Engineer: The target is sulfiredoxin from Sarcoptiformes, possibly just one domain of it, and the binder is a nanobody.

Target: MSSDKLTSIHTAQIDEIHDVPLIVIRRPIPPVLDEVKVKSLMETYKTNPNQIPPIDVMWIKGSEGGNYYYSFGGCHRFEAVKRLKMEKIKCKLFQTSADDLLFYLGTKPDLK

Starting nanobody: QVQLVESGGGVVQPGRSLRLSCAASGSFSYVIEMGWYRQAPGKQRELVASINNIPPETNYADSVKGRFTISRDNSKNTMYLQMNSLKPEDTAVYYCYAEDYIYSAGGPAEQYDYWGQGTQVTVSS

In silico complex, binder last:
């Protein structure tokens, strides 16, 4: 079996890895940052970026077709990329609904 | 500031083809999605076709799948809709649109939708 066929059976989530601009990613929960960990990740992004796993990003279609991108984990990776002034961060996209935002935010924003 | 201008509409007989163009003037910040909506008289505006950038994919309304093809030429900052096998039901004003994410210093990025003024497509029976 080729790796493409095997990938489609049990690793479809890995096939959805994309470089996403920081400006489109919404992070509404303030991070709690360990400065040592951020600086370590900054060095790893410069020297061995492929060692750093993608952050999880929720892709949500609004009621009128708008596209929204939310991230709740990966605060150290996001902060490291931001401090390095990188334009994009490696993300694993999960298409979901605004109902899942209720779990994280305690309210459901009106995304259109 | 971006302006979108459609062209290529007209009156055609059923079964014929048209190609719509959507030229963008100005500079986008970061385009997430571009596409075409249409609105027939007395009906709601409906999605026809779109190109997403994140993730990269194209989408079509069920009523146009296999007949319409959306494409984009980034070197000309122009989007196209090839419309084959046209039917009277395709008669509408066709609007191009673009969803842009605009950087906002100190705040979250602002989403902004640009719309063209529309081009008429009429498929006479």
């Amino acid at each position: 079996m080729s790796s493409d066929k095997l990938t489609s059976i049990h690793t479809a989530q890995i096939d959805e890895i994309h470089d996403v601009p920081l400006i489109v990613i919404r992070r509404p929960i303030p991070p709690v940052l360990d400065e040592v960990k951020v600086k370590s990740l900054m060095e790893t992004y410069k020297t061995n970026p492929n060692q750093i796993p993608p952050i999880d990003v929720m892709w949500i279609k609004g009621s009128e077709g708008g596209n929204y991108y939310y991230s709740f984990g990966g605060c150290h990776r996001f902060e490291a990329v931001k401090r390095l002034k990188m334009e994009k961060i490696k993300c694993k996209l999960f298409q979901t609904s605004a109902d899942d935002l209720l779990f994280y935010l305690g309210t459901k924003p009106d995304l259109k | 500031q971006v302006q979108l201008v459609e062209s290529g509409g007209g009156v055609v007989q059923p079964g014929r083809s048209l190609r719509l163009s959507c030229a963008a003037s100005g500079s986008f910040s970061y385009v997430i999605e571009m596409g075409w909506y249409r609105q027939a008289p007395g009906k709601q505006r409906e999605l026809v076709a779109s190109i997403n950038n994140i993730p990269p994919e194209t989408n079509y309304a069920d009523s146009v799948k296999g007949r319409f093809t959306i494409s984009r030429d980034n070197s000309k900052n122009t989007m196209y809709l090839q419309m084959n096998s046209l039917k009277p039901e395709d008669t509408a004003v066709y609007y191009c649109y673009a969803e842009d994410y605009i950087y906002s210093a100190g705040g979250p990025a602002e989403q902004y939708d640009y719309w063209g003024q529309g081009t008429q497509v009429t498929v006479s029976s």

Numbering is sequential along each chain, not by an antibody scheme. What is the site like?

Analyst: The target offers a hydrophobic surface of Val20, Pro21, Ile23, Val24 and Tyr69, a patch of His18, Trp59 and Leu93, and polar partners in Lys61 and Asn67. All three binder CDR loops reach it. All structures and binding outcomes here are computational predictions, not measured results.

Engineer: What happens with binder replacements Ile54→Thr, Pro56→Ala, Tyr101→Asn and Ala109→Phe?

Analyst: The mutant ranks far lower than the start, with no reliable pose. Originally, Ile54 in CDR2 lies against target Val20, Pro21 and Tyr69, and Tyr101 in CDR3 covers target Val24. Smaller polar residues probably cover these hydrophobic spots poorly, though no replacement is isolated.

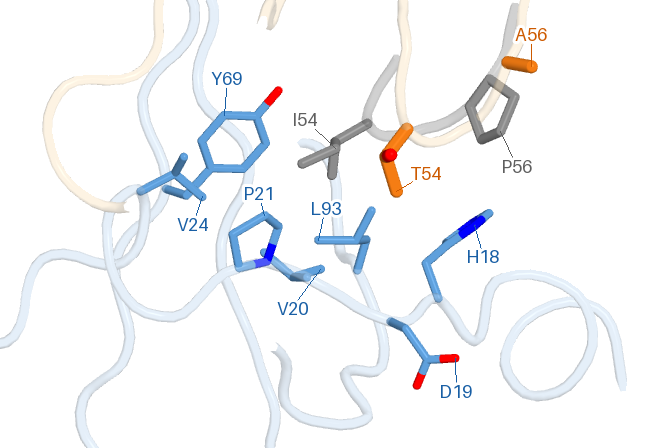
Ile54→Thr and Pro56→Ala overlaid on the earlier pose near target His18, Val20 and Tyr69, with old side chains gray, new ones orange and target residues blue. Only one of the repeated predictions is pictured each time, with dashes for its possible hydrogen bonds; the discussion ignores those that don't recur across predictions.

Engineer: And Ser29→Ala with Tyr30→Asn, in CDR1?

Analyst: That scores far below the start, and its placement is uncertain. Ser29 only grazes target Ile23, whereas Tyr30 rests on target Pro21, so losing the ring is the likelier cause.

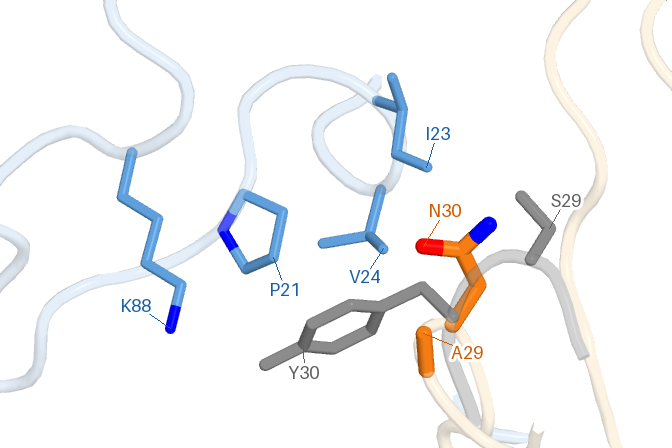
Tyr30→Asn and Ser29→Ala overlaid on the earlier pose near target Pro21 and Ile23.

Engineer: How about Glu33→Pro, Pro55→Ser and Glu99→Val?

Analyst: Predicted affinity decreases sharply, and no dependable pose emerges. In the start, Glu33 forms a salt bridge with target Lys61, both glutamates hydrogen-bond to target Asn67, and Pro55 sits against target His18, Trp59 and Leu93. The mutant gives up both carboxylates and that nonpolar ring together.

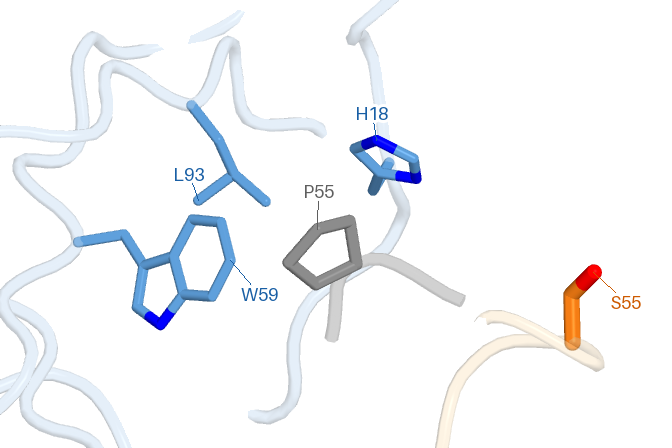
Pro55→Ser overlaid on the earlier pose beside target His18, Trp59 and Leu93.

Engineer: What do Ile32→Val and Glu57→Leu do?

Analyst: They are predicted to be beneficial, and this becomes the working design. Val32 in CDR1 touches target Val24, Asn67 and Tyr69 more lightly than isoleucine does. In CDR2, Leu57 settles against target Trp59, which glutamate only brushes. A nonpolar partner for that ring plausibly explains the gain.

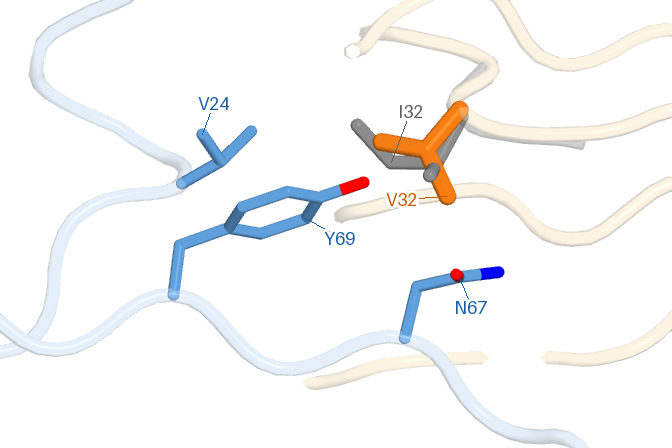
Ile32→Val beside target Val24, Asn67 and Tyr69.

Engineer: On that background, what about Glu99→Gly, Tyr101→Asp and Ile102→Pro?

Analyst: This ranks far lower, without a trustworthy pose. In the working design, Glu99 and Tyr101 both hydrogen-bond to the backbone of target Asn67. Glycine has no side chain for that, aspartate would put charge near target Val24, and proline may distort CDR3.

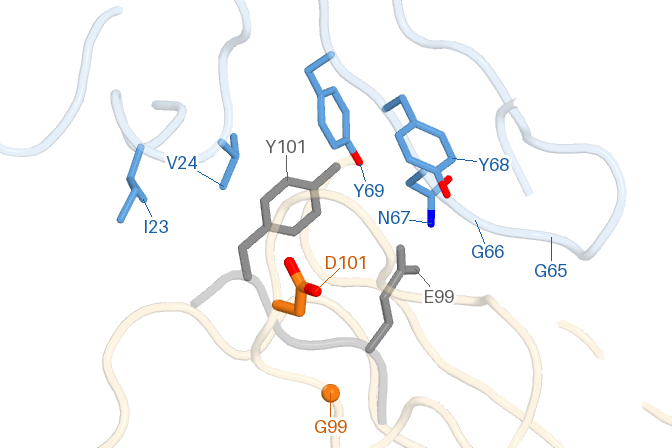
Tyr101→Asp and Glu99→Gly near target Val24, Gly66 and Asn67.

Engineer: And Val32→Thr, Pro55→Leu and Leu57→Ile?

Analyst: The set is predicted to be strongly deleterious, leaving the pose unresolved. Pro55 and Leu57 both lean on target Trp59 beforehand. Their replacements are still hydrophobic, so shape may matter there, although the polar threonine near target Val24 could also be responsible.

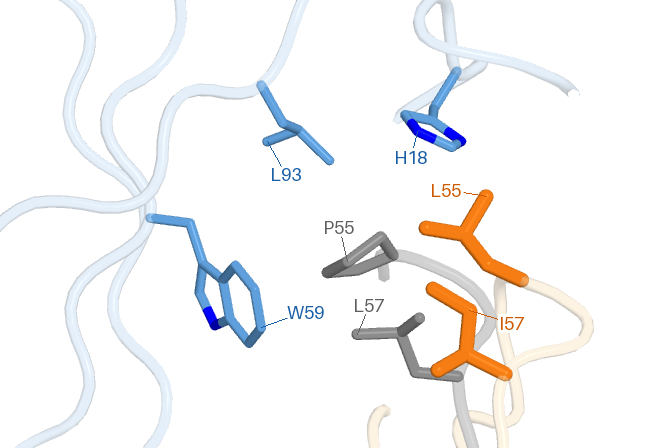
Pro55→Leu and Leu57→Ile overlaid on the earlier pose near target His18, Trp59 and Leu93.

Engineer: How do Tyr30→Phe, Tyr101→Ser and Ile102→Leu fare?

Analyst: They score below the working design. Phe30 extends from target Pro21 to Ile23 and Val24, Leu102 reaches target Ile23, and binder Tyr103 gains contacts too. However, Ser101 keeps target Val24 but loses the bond to the Asn67 backbone. Binder Ala109 also leaves target Ile23, and binder Gln111 loses its bond to target Tyr68. The added packing apparently fails to compensate.

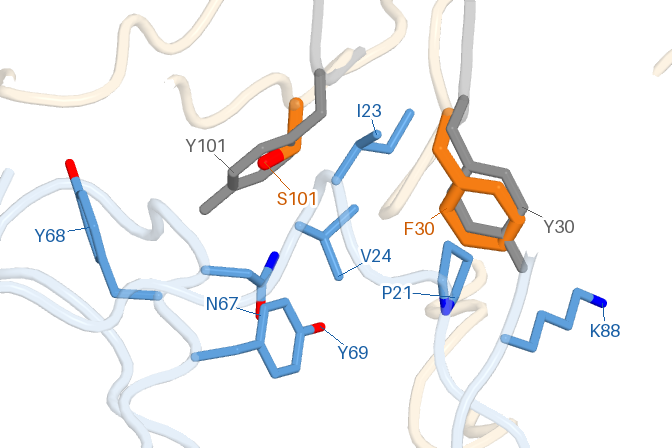
Tyr30→Phe and Tyr101→Ser near target Pro21, Ile23, Val24 and Asn67.

Engineer: What about Ile54→Trp, Pro55→Glu, Leu57→Met and Glu99→Gln?

Analyst: Predicted affinity decreases greatly, and the model cannot place the binder with confidence. Tryptophan may crowd Ile54's spot by target Val20 and Tyr69, while Glu55 would bring charge to target Trp59 and Leu93. The milder replacements cannot be judged separately.

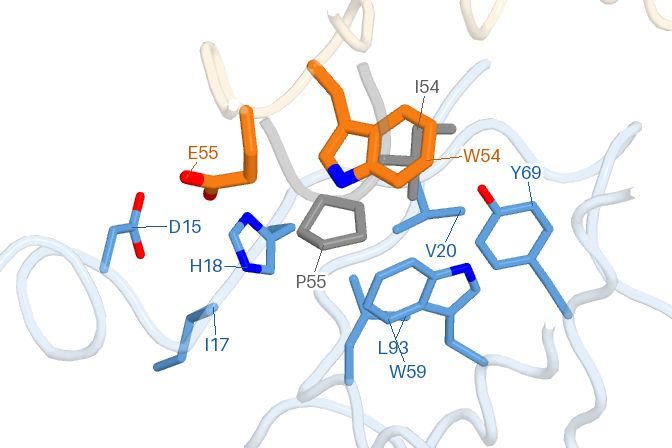
Ile54→Trp and Pro55→Glu overlaid on the earlier pose near target Val20, Trp59, Tyr69 and Leu93.

Engineer: And Tyr101→Val with Gln111→Leu, in CDR3?

Analyst: The pair ranks lower. Val101 still meets target Val24 and Leu111 still meets target Tyr68, but their hydrogen bonds to the target Asn67 backbone disappear, as does the one to Tyr68. Despite smaller shifts elsewhere, this suggests that packing alone serves these positions less well.

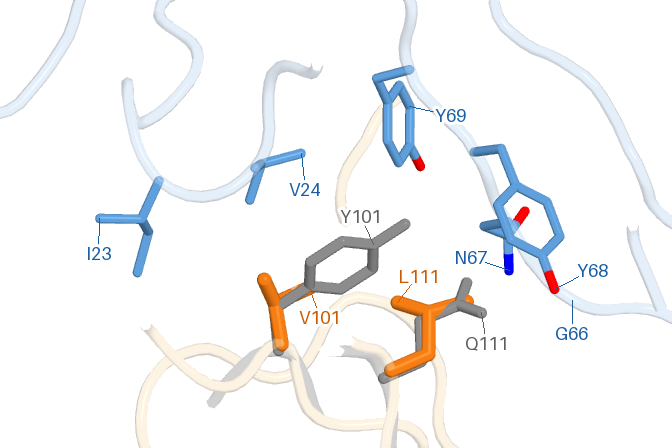
Gln111→Leu and Tyr101→Val near target Val24, Asn67 and Tyr68.

Engineer: What comes of Tyr30→Arg, Pro55→Ala and Tyr101→Arg?

Analyst: The mutant scores below the working design, and it docks differently. Arg30 moves from target Pro21 to Phe103, Ala55 from the target Trp59 patch to Phe94, and Arg101 from target Val24 to Ile29 and Tyr104. Charged arginines probably suit the original hydrophobic spots poorly.

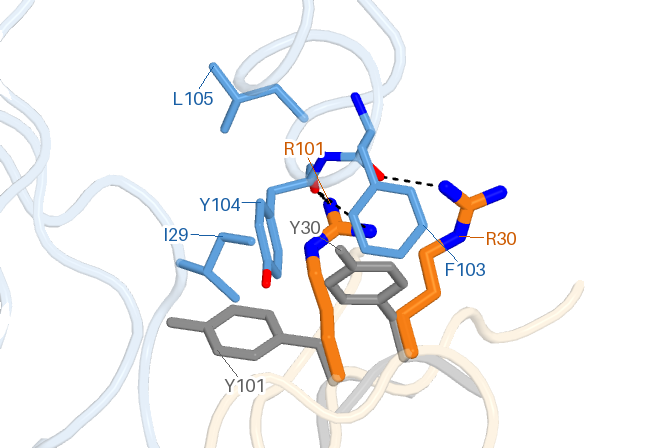
Tyr101→Arg and Tyr30→Arg near target Ile29, Phe103 and Tyr104, with the old binder overlaid on the new pose.

Engineer: How about Glu33→Lys, Asn52→Tyr and Ile54→Val?

Analyst: It ranks far lower, with no convincing pose. Lysine would face target Lys61 with a like charge, tyrosine is bulky for the spot where Asn52 hydrogen-bonds to target Asn67, and valine offers target Val20 less surface. Any of these could contribute.

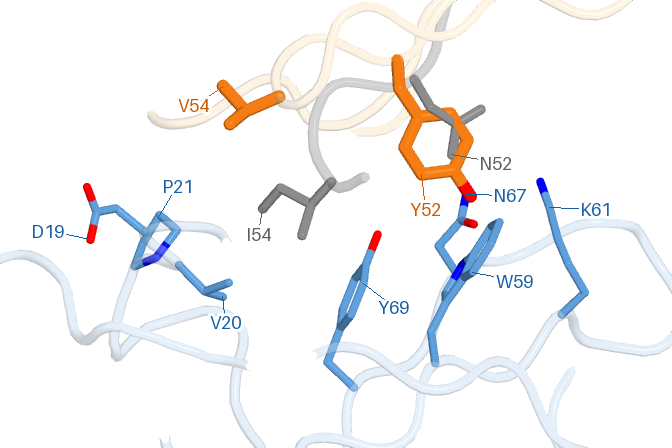
Ile54→Val and Asn52→Tyr overlaid on the earlier pose near target Val20, Asn67 and Tyr69.

Engineer: And Glu33→Thr with Pro56→Leu?

Analyst: Predicted affinity decreases steeply. Thr33 keeps a hydrogen bond to target Asn67 but loses the salt bridge to Lys61, while Leu56 loses proline's contact with target His18. The charge pair looks important, though the proline may share the blame.

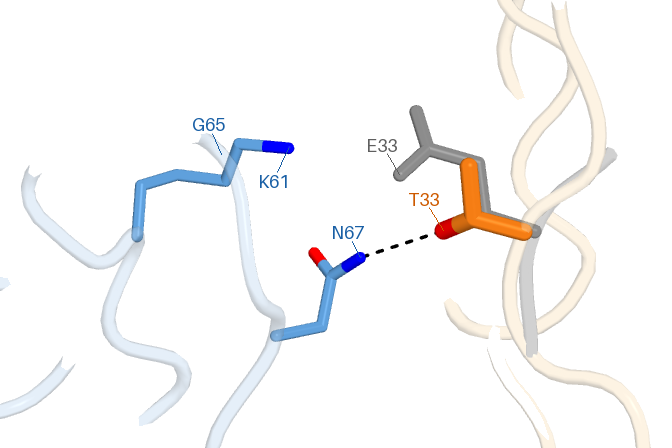
Glu33→Thr beside target Lys61, Gly65 and Asn67.

Engineer: What about Glu33→Leu, Leu57→Tyr, Tyr103→Phe and Ala109→Arg?

Analyst: Together they are predicted to be highly deleterious, and the pose is uncertain. Leucine cannot pair with target Lys61, so this fits the other Glu33 mutants. Larger side chains may also fit badly where Leu57 meets target Trp59 and Ala109 meets target Ile23.

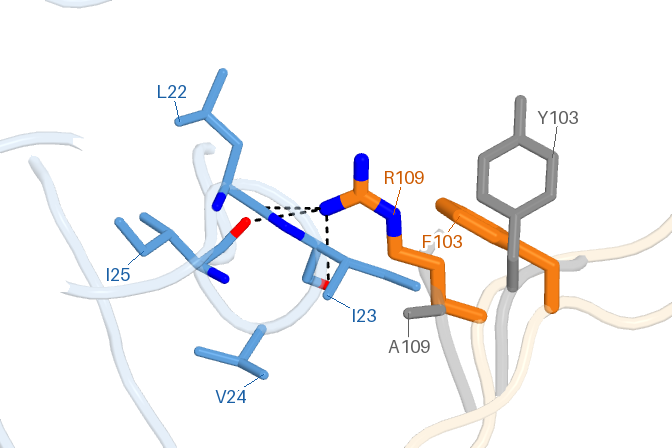
Ala109→Arg and Tyr103→Phe near target Ile23 and Val24.

Engineer: What do Ile102→Gln, Ala105→Ser and Pro108→Gly do in CDR3?

Analyst: This mutant ranks higher and becomes the working design. None of the old residues holds a steady target contact, and of the new ones only Gln102 grazes target Ile23. Binder Tyr101 gains packing against target Ile23, while binder Gln111 loses its bond to target Tyr68. The loop may settle more comfortably, but the contacts offer no clear explanation.

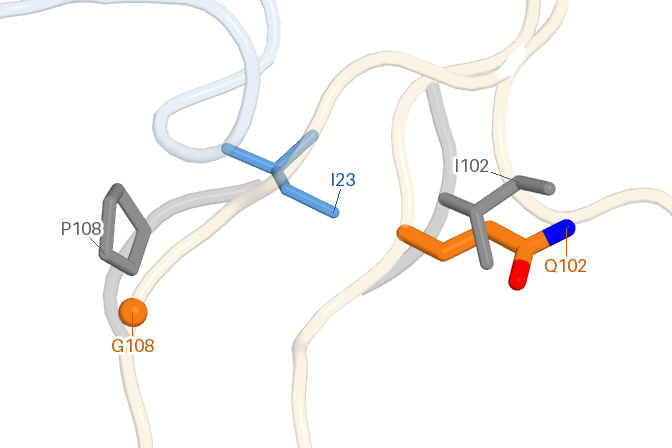
Ile102→Gln and Pro108→Gly near target Ile23.

Engineer: From there, how about Ser29→Asp, Met34→Val, Asp100→Arg and Tyr103→Leu?

Analyst: Predicted affinity increases, so these carry into the working design. Leu103 lies against target Ile23 as tyrosine does, a reasonable aliphatic match, and the other new residues make no lasting contact. Binder Ile54 loses packing with target Val24, and binder Tyr101 with target Ile23, so the contacts do not account for the gain.

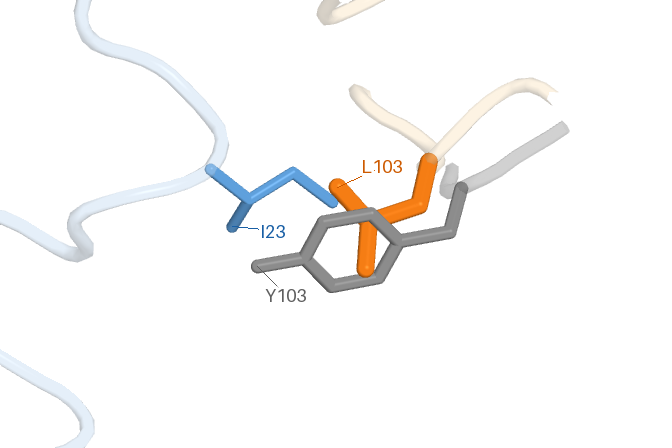
Tyr103→Leu beside target Ile23.

Engineer: And Ile54→Leu, Tyr101→Ile and Leu103→Phe?

Analyst: That scores far below the working design, in a different pose. Leu54 trades target Val20, Pro21 and Tyr69 for Asp100, Phe103 and Tyr104. Ile101 trades target Val24, Tyr69 and Asn67 for Ile29 and Tyr104, and the binder's Phe103 leaves target Ile23. Hydrophobicity alone seems insufficient to hold the original site.

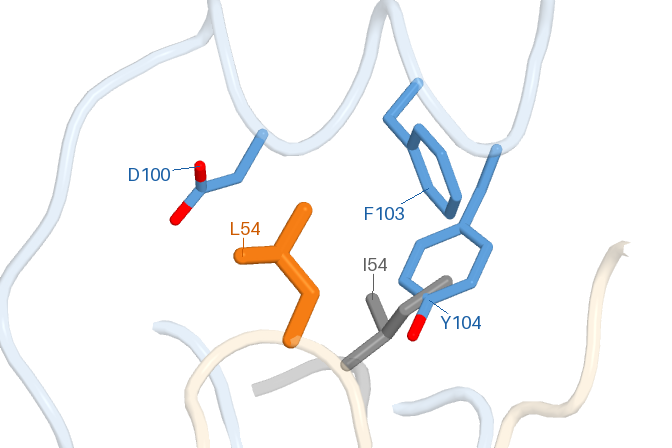
Ile54→Leu near target Asp100, Phe103 and Tyr104, with the old binder overlaid on the new pose.

Engineer: Which design comes out best overall?

Analyst: The one carrying Ser29→Asp, Ile32→Val, Met34→Val, Glu57→Leu, Asp100→Arg, Ile102→Gln, Tyr103→Leu, Ala105→Ser and Pro108→Gly. It ranks far higher than the start, with a confidently predicted interface.

Final nanobody: QVQLVESGGGVVQPGRSLRLSCAASGSFDYVVEVGWYRQAPGKQRELVASINNIPPLTNYADSVKGRFTISRDNSKNTMYLQMNSLKPEDTAVYYCYAERYQLSSGGGAEQYDYWGQGTQVTVSS

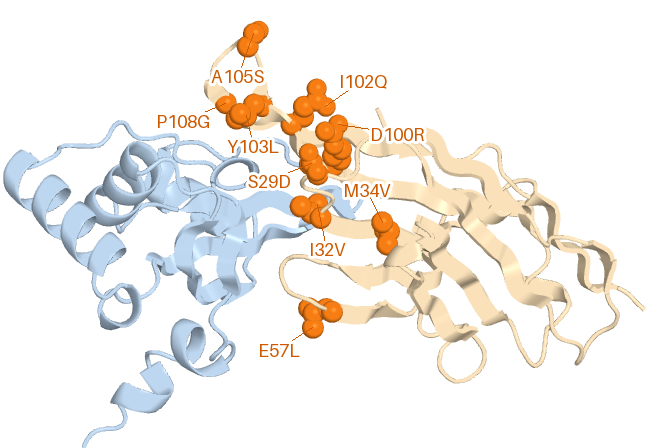
The final complex, with the target pale blue, the binder pale orange and side chains that differ from the start as orange spheres.

Engineer: So what does this target want from a binder?

Analyst: The predictions favor a preserved polar core. Binder Glu33 supplies a negative charge for target Lys61 and joins Asn52, Glu99, Tyr101 and Gln111 in hydrogen-bonding to target Asn67. Gln111 also bonds to target Arg26 in the final design.

Around that core, they favor well-fitted nonpolar side chains: Ile54 on target Val20, Pro21 and Tyr69, Val32 on target Tyr69, Pro55 and Leu57 on target Trp59, Pro56 on target His18, and Leu103 and a small Ala109 on target Ile23. Tyrosines at binder positions 30 and 101 combine packing with hydrogen bonding, Tyr30 resting on target Pro21 and bonding to Glu87, and Tyr101 covering target Val24.

They disfavor losing the salt bridge, putting charge on the hydrophobic patches, and replacing Tyr30, Ile54, Pro55 or Tyr101. The predicted gains come from peripheral or lightly engaged positions. Since every mutant combines replacements, each single-position preference remains an inference.